# Designing a minibinder against a DUF4440 protein

The surface covered by this binder had two main parts: a helical face rich in alanine, with a leucine and a tryptophan, and a neighbouring pair of strands bearing hydrophobic and acidic side chains. It belonged to a DUF4440 domain-containing protein from Rhodobacterales.

Target sequence: MKQVLASLLMLSLPQLSFAQGHTMTPDQQAALDLISGMTAAFQTGDIDTVMNSYENKAAVAFEPGAPTTTTEEQIALFTAWSASKPSFSYPNGHEVITVGDLSLHIAPWVMQAKTPDGELVEQSGLSVAVLRRQQDGSWRMVIDNPHGGRLLAE

The 82-residue starting binder: MRRRFRYDLWVIKDGKRIELEIVEIEVDDSDPEVEWIKIKAKDEDGEEYTLYFIAPKGRKPPIYFSKDGVDPYAKVTELDED

Modelled complex:
């Protein structure tokens, strides 16, 4: 009798969420994977991968209400921002809406960063991003507005 | 060439925008590539707020952080040298 093994049945490795009944379509998951991959690259300072997540001349709103489409400026700002060692979280998850070759990503985000004197600081916002399917089937951002809630703050 | 920036800072209280008065600006330029700008401001009741900005040297700092991640909010305007 292997009664010593009976206590191991209490381990639950898979914390599955299938009870919610929500799964993304392949297109929704691919668009989300692009956002997640870009976020991970940015957190490690991999600016080449960050820039490859965008179409050429994509609009990126580093400043609320003032997007830029200039690649040189985007590289400079992402490079400077990465010096803060940002760490993103999405406490309320993601919403992805896909129709045809377009996807809309909406997610509240929190970012922690570190100042030069070691202080932890934060920012938060609402990501509203538009992605477009490329000829090879991959997805790229064409509009990236992390300040989608700005008009709620006037 | 000298570049000047105006910082407009505000909070939302009871659904209303309240402008903040800047009381201190500190710049940390020890890093060769970036500047950090620390701004202390207060509201009409004397409550203090701190924002941190980062930008490539000599450029407008559009990226900012706060200690609690929610407010204050900011807009930075580049001013003409005169």
């Amino acid at each position: 009798m292997k009664q010593v093994l009976a206590s191991l049945l209490m381990l639950s490795l898979p914390q599955l969420s299938f009870a919610q009944g929500h799964t993304m379509t392949p297109d929704q998951q691919a668009a989300l994977d692009l956002i997640s991959g870009m976020t991970a690259a940015f957190q490690t300072g991999d600016i080449d991968t960050v820039m490859n997540s965008y179409e050429n001349k994509a609009a990126v709103a580093f400043e609320p209400g003032a997007p830029t489409t200039t690649t040189e400026e985007q590289i400079a700002l992402f490079t400077a921002w990465s010096a803060s060692k940002p760490s993103f979280s999405y406490p309320n998850g993601h919403e992805v809406i896909t129709v045809g070759d377009l996807s809309l990503h909406i997610a509240p985000w929190v970012m922690q960063a570190k100042t030069p004197d070691g202080e932890l600081v934060e920012q938060s916002g609402l990501s509203v991003a538009v992605l477009r399917r490329q000829q090879d089937g991959s997805w790229r951002m064409v509009i990236d507005n992390p300040h989608g809630g700005r008009l709620l703050a006037e | 060439m000298r570049r000047r920036f105006r910082y407009d800072l505000w909070v939302i209280k009871d659904g209303k925008r309240i402008e903040l008065e800047i009381v201190e600006i500190e710049v940390d330029d020890s890093d060769p590539e970036v500047e950090w700008i620390k701004i202390k401001a207060k509201d009409e009741d004397g409550e203090e707020y701190t924002l941190y900005f980062i930008a490539p040297k000599g450029r407008k700092p559009p990226i900012y952080f706060s200690k609690d991640g929610v407010d204050p909010y900011a807009k930075v305007t580049e001013l003409d040298e005169d």

Every structure and outcome here came from computer prediction, and none was measured in an experiment. Each trial made several substitutions in the current lead, the best binder so far, so explanations for individual residues are inferences.

1. W36V, P62F, Y64H and V76M were predicted to weaken binding greatly. In the starting binder, W36 lay against target S84, T115 and P116, P62 against target E63 and L77, and Y64 made a backbone hydrogen bond with target Q123. Shrinking the tryptophan may have removed an important support, but the variant could not be placed reliably.

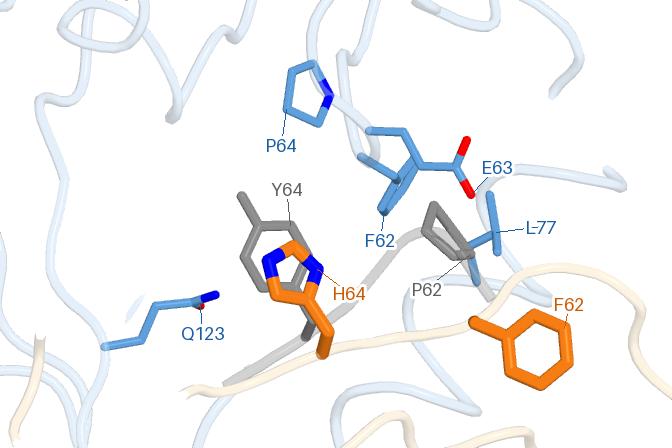
Y64H and P62F near target E63, L77 and Q123, with old side chains gray, new ones orange and target residues blue. The close-ups each come from a single predicted structure, whose polar contacts are dashed; some don't hold up in repeat predictions, and the text doesn't count them.

2. P62T with P72A was predicted to strengthen binding greatly, and became the current lead. Binder T62 kept contact with target E63 but left L77, while binder I54 gained target A80. Position 72 had no lasting contact before or after. Replacing two rigid prolines may have let the backbone settle better.

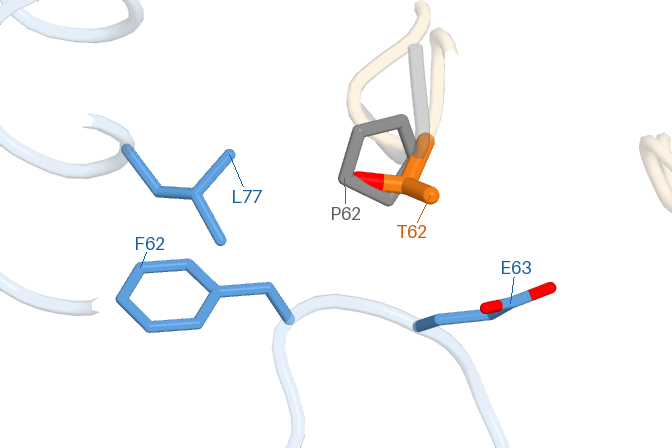
P62T beside target F62, E63 and L77.

3. E19P, I22V and R59Y strengthened predicted binding, and all were carried forward. Binder R59 had only grazed target E72, E73 and A76, whereas tyrosine rested on E73 and A76. A flat ring plausibly suited this helix, where alanine leaves room, although the other two substitutions could have helped from outside the interface.

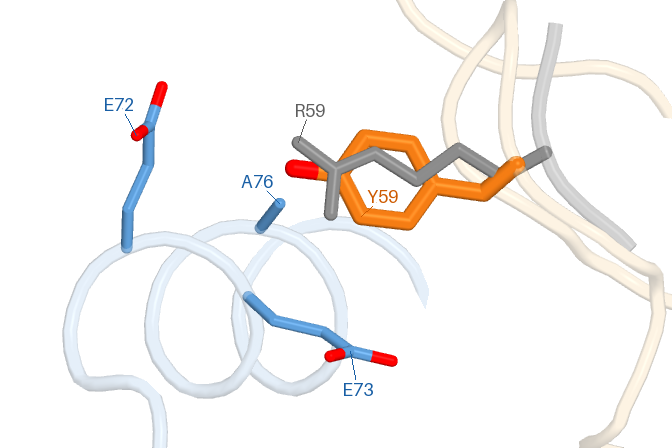
R59Y beside target E72, E73 and A76.

4. With R17W, Y59N and F65R, predicted binding fell sharply. No dependable complex emerged. Binder F65 had nestled among target W81, S84, M111, A113 and V121, a mostly nonpolar patch where burying a charge would probably be costly. The ring at binder position 59 was gone too.

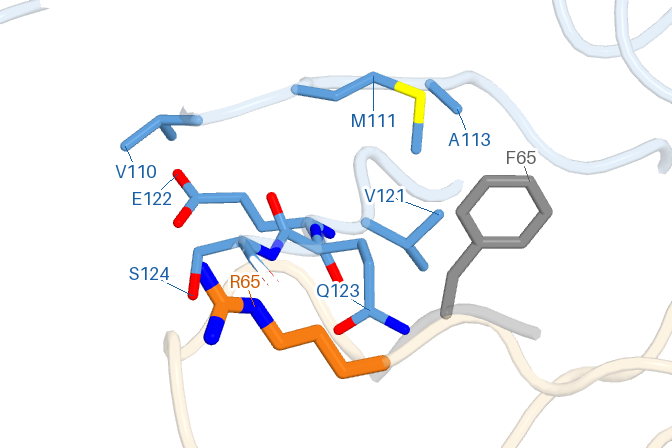
F65R laid onto the earlier design's pose, near target M111, A113 and V121.

5. P56F, I63W, Y64Q and K67R were also predicted to weaken binding severely. Binder P56 had fitted against target A76, L77 and A80, and binder I63 against target L77 and W81. Two bulky aromatics may have crowded that helix, though the modelled placement was too uncertain to tell.

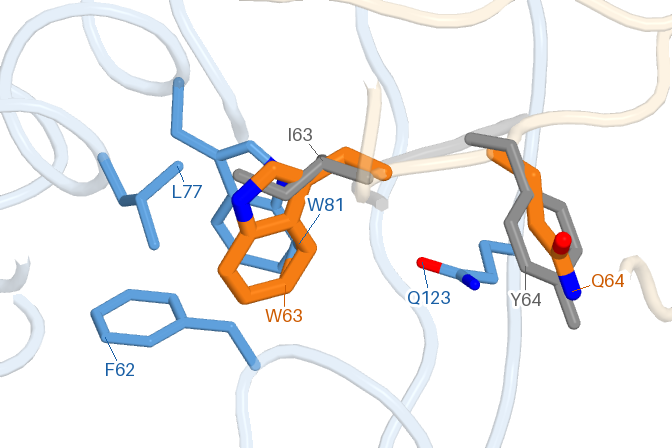
I63W and Y64Q near target L77, W81 and Q123.

6. Combining K38Q, I54R and K67H gave much weaker predicted binding. Binder I54 had covered target A80; arginine instead reached target W81 and A113 and hydrogen-bonded to S84, while binder H67 met target Q123 and S124. The binder shifted, its W36 leaving target S84 and its P56 and Y59 leaving target A76. The new contacts apparently came at the expense of better ones.

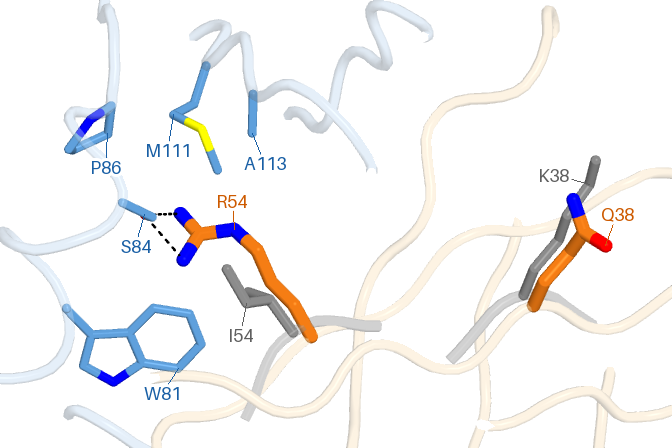
I54R and K38Q near target W81, S84 and A113, with the old binder laid onto the new pose.

7. Y52T, A55M and K67N were predicted to weaken binding substantially. The ring of binder Y52 had covered target T115 and V121, which the shorter threonine scarcely reached. Neither of the other new residues made firm contact. Lost packing seemed the likeliest cause, and a new salt bridge from binder K38 to target E119 did not compensate.

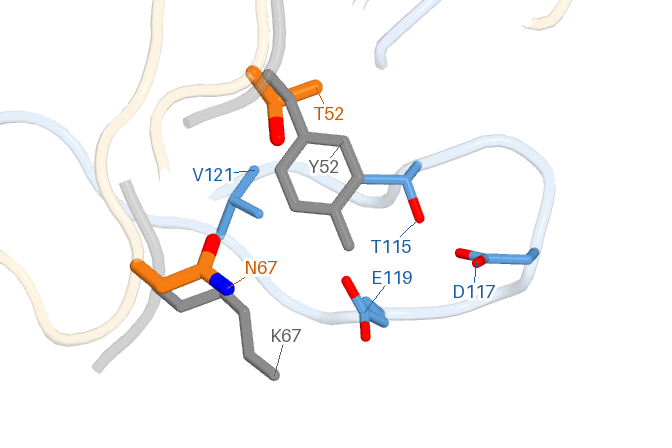
Y52T and K67N near target T115, E119 and V121.

8. P56L, F65M and K67A left predicted binding about the same, so the current lead stayed. Binder L56 held target A76 and A80 while trading L77 for T79, and binder A67 touched target E119. Binder M65 retained target S84, M111 and V121, suggesting that a flexible hydrophobic chain could stand in for the ring, though gains and losses may have cancelled.

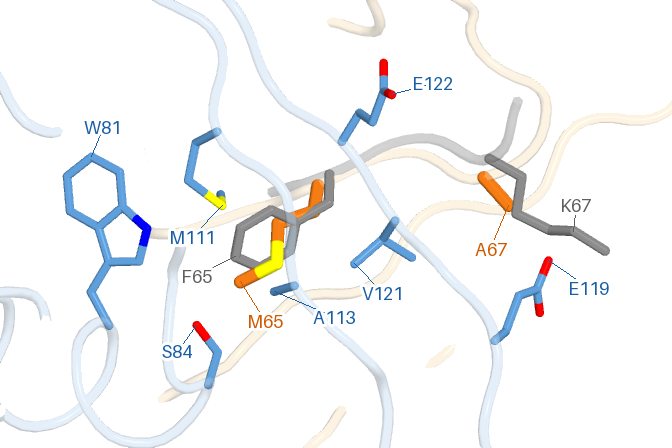
F65M and K67A near target S84, M111, E119 and V121.

9. For W36Y, P56M and Y59M, the prediction was a large weakening of binding. Binder Y36 kept target P116 and hydrogen-bonded to the backbone of A83, but gave up S84 and T115. Binder M59 lost target E73. Since binder M56 made the same contacts as the leucine in trial 8, suspicion fell mainly on the two replaced aromatics.

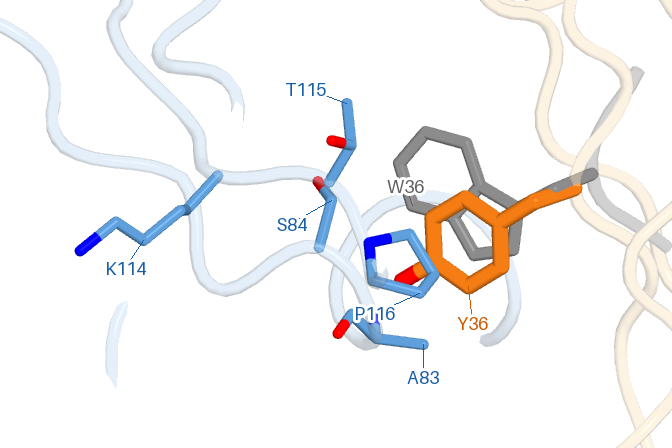
W36Y near target A83, S84, T115 and P116.

10. I12M, V23T, Y64L and K67A were predicted to strengthen binding, and this design became the current lead. Binder M12 still met target A153, T23 made no stable contact, and L64 and A67 only brushed the target. Elsewhere, binder Y52, I54 and D71 gained target E119, A83 and Q123, respectively. This readjustment may have outweighed the lost backbone hydrogen bond at binder position 64 and some lost packing on target L77 and W81.

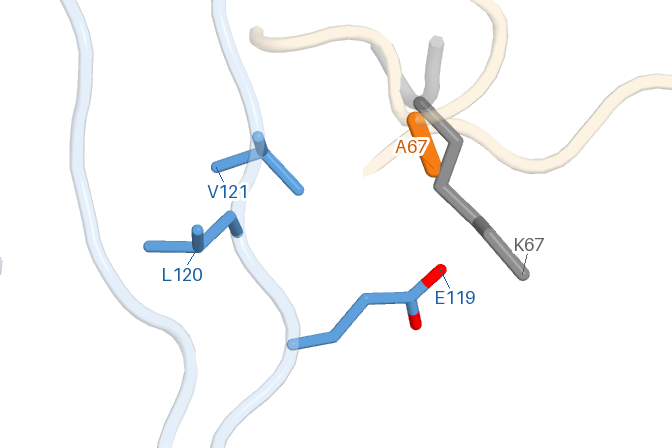
K67A beside target E119, L120 and V121.

11. M12L plus I63Q weakened predicted binding greatly. Binder L12 kept target A153. Binder Q63 stayed on target W81 and added hydrogen bonds to target Q123 and the F62 backbone, but binder I54 came away from target A80 and A83. A buried amide must shed water, a cost those bonds may not have repaid.

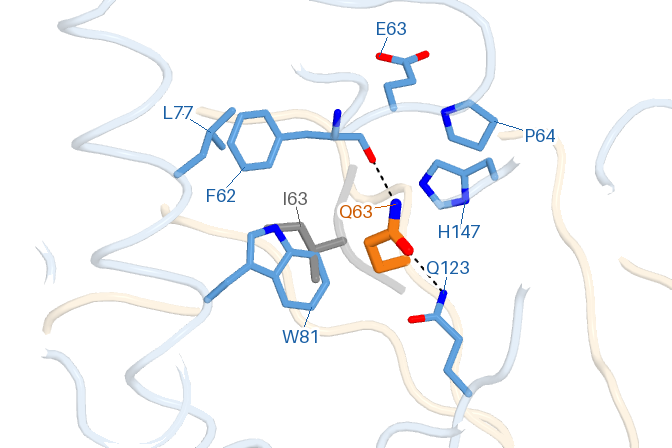
I63Q near target F62, W81 and Q123.

12. T62L, I63W and A72Q were predicted to weaken binding sharply. Binder L62 still touched target E63, and W63 spread across target F62, L77, A80 and W81. However, binder position 72 lost its backbone hydrogen bond to target Q123, binder I54 lost target A80, and binder W10 and M12 lost target A153. Making room for tryptophan may have disturbed the wider fit.

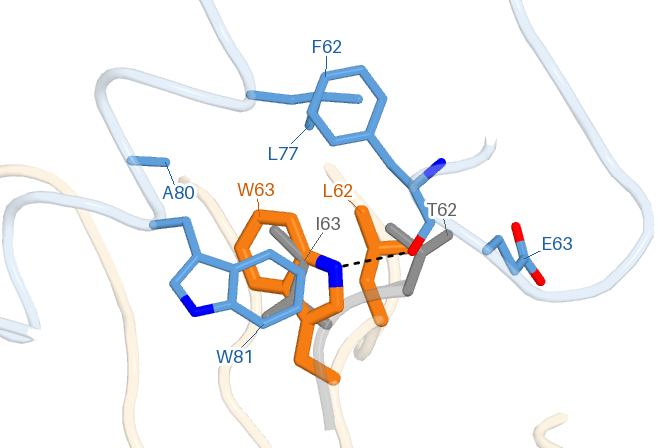
I63W and T62L near target F62, E63, L77 and W81.

13. M12I, P32E, Y59R and A67K lowered predicted binding strength. Three of these restored starting residues, while E32 had no lasting contact. Binder R59 kept only target A76, where tyrosine had also covered E73 and L77. Binder K67 formed a salt bridge with target E119, but binder Y52 lost its packing there. Charge pairing seemed a poor exchange for aromatic contact.

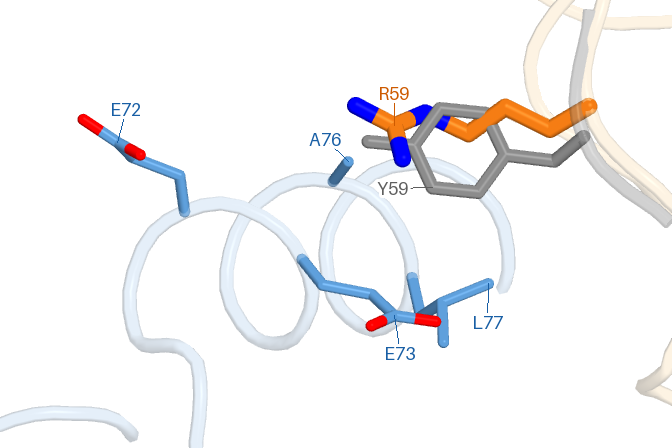
Y59R beside target E73, A76 and L77.

14. I63Y, L64I and D71P brought a steep drop in predicted binding. Binder Y63 left target W81 for P64 and Q123, and binder I64 took up target W81, M111 and V121, suggesting a rearranged strand. Binder D71 had hydrogen-bonded to both the backbone and side chain of target S124; proline, lacking a carboxylate, kept neither bond.

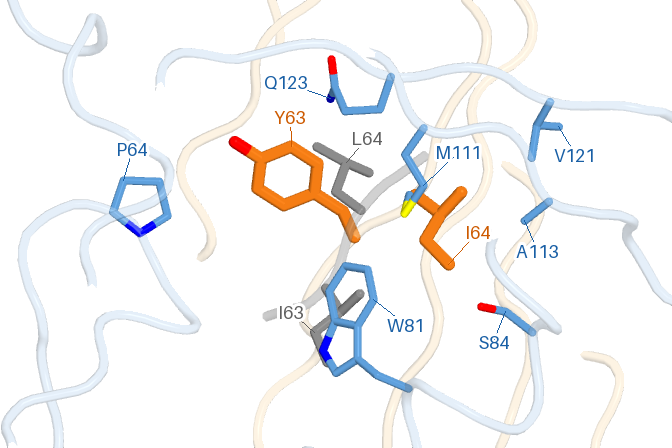
I63Y and L64I near target P64, W81, M111, V121 and Q123.

15. D28I, W36S and Y52R were predicted to weaken binding greatly. Binder S36 retained only target T115, and binder R52 only target V121. Although binder I28 gained target P116 and D117, the binder moved, and its V34 and I54 lost target A80. The two rings had probably helped hold it in position.

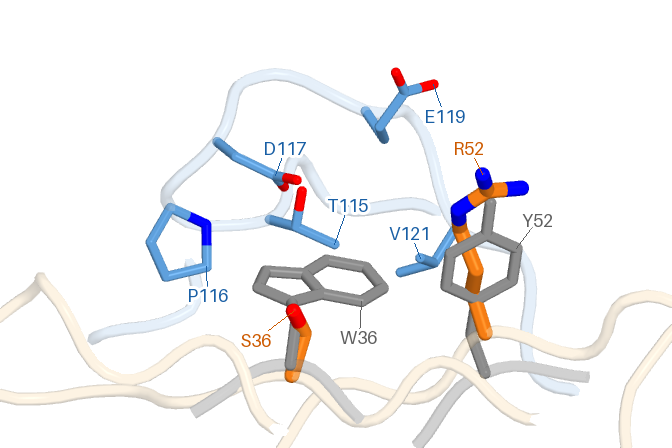
Y52R and W36S near target T115, P116 and V121, with the old binder laid onto the new pose.

16. R17M, A55I, L64V and Y73H left predicted binding far weaker. The first three positions had made only glancing contact, while binder Y73 had leaned on target A153. Without a trustworthy model of the variant complex, the contacts could not explain so large a loss.

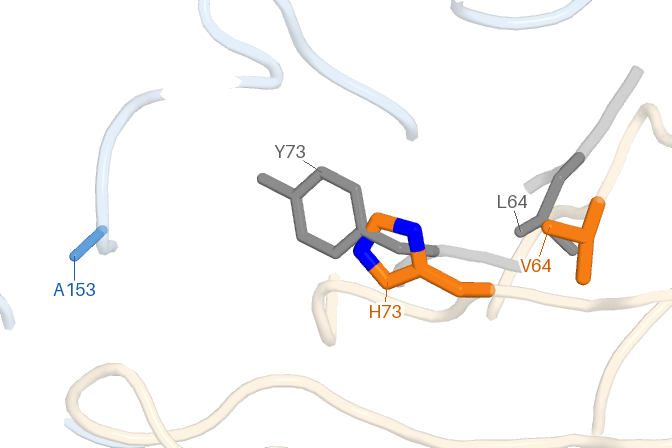
Y73H and L64V, shown with target A153.

The best design overall came from trial 10. It carried I12M, E19P, I22V, V23T, R59Y, P62T, Y64L, K67A and P72A, had a confidently modelled interface, and was predicted to bind far more strongly than the start.

Final sequence: MRRRFRYDLWVMKDGKRIPLEVTEIEVDDSDPEVEWIKIKAKDEDGEEYTLYFIAPKGYKPTILFSADGVDAYAKVTELDED

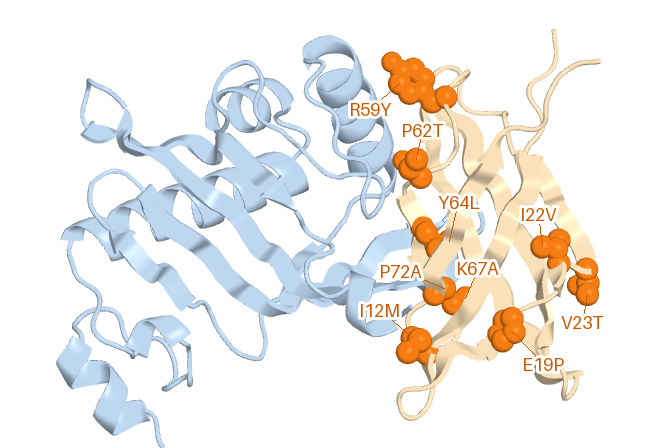
The final complex, with the target pale blue, the binder pale orange and side chains that differ from the start as orange spheres.

What did this target want from a binder? The predictions favored aromatic rings at three binder positions: W36 over target T115 and P116, Y52 over target T115, E119 and V121, and Y59 along the helix. They favored medium-sized hydrophobic residues at I54 and I63, facing target A80 and W81, and a nonpolar residue at 65, phenylalanine or perhaps methionine, against target M111 and V121. Small T62, A67 and A72 accompanied the gains. Around this core, binder S66, D71 and A72 hydrogen-bonded to the target strand from E122 to S124, while binder K38 and K60 paired with target D117 and E63.

Although no substitution was tested alone, the predictions argued against shrinking binder positions 36 or 52, placing arginine at 54 or 65, and making 63 polar or aromatic. They generally favored preserving the existing packing over adding a hydrogen bond or salt bridge at its expense.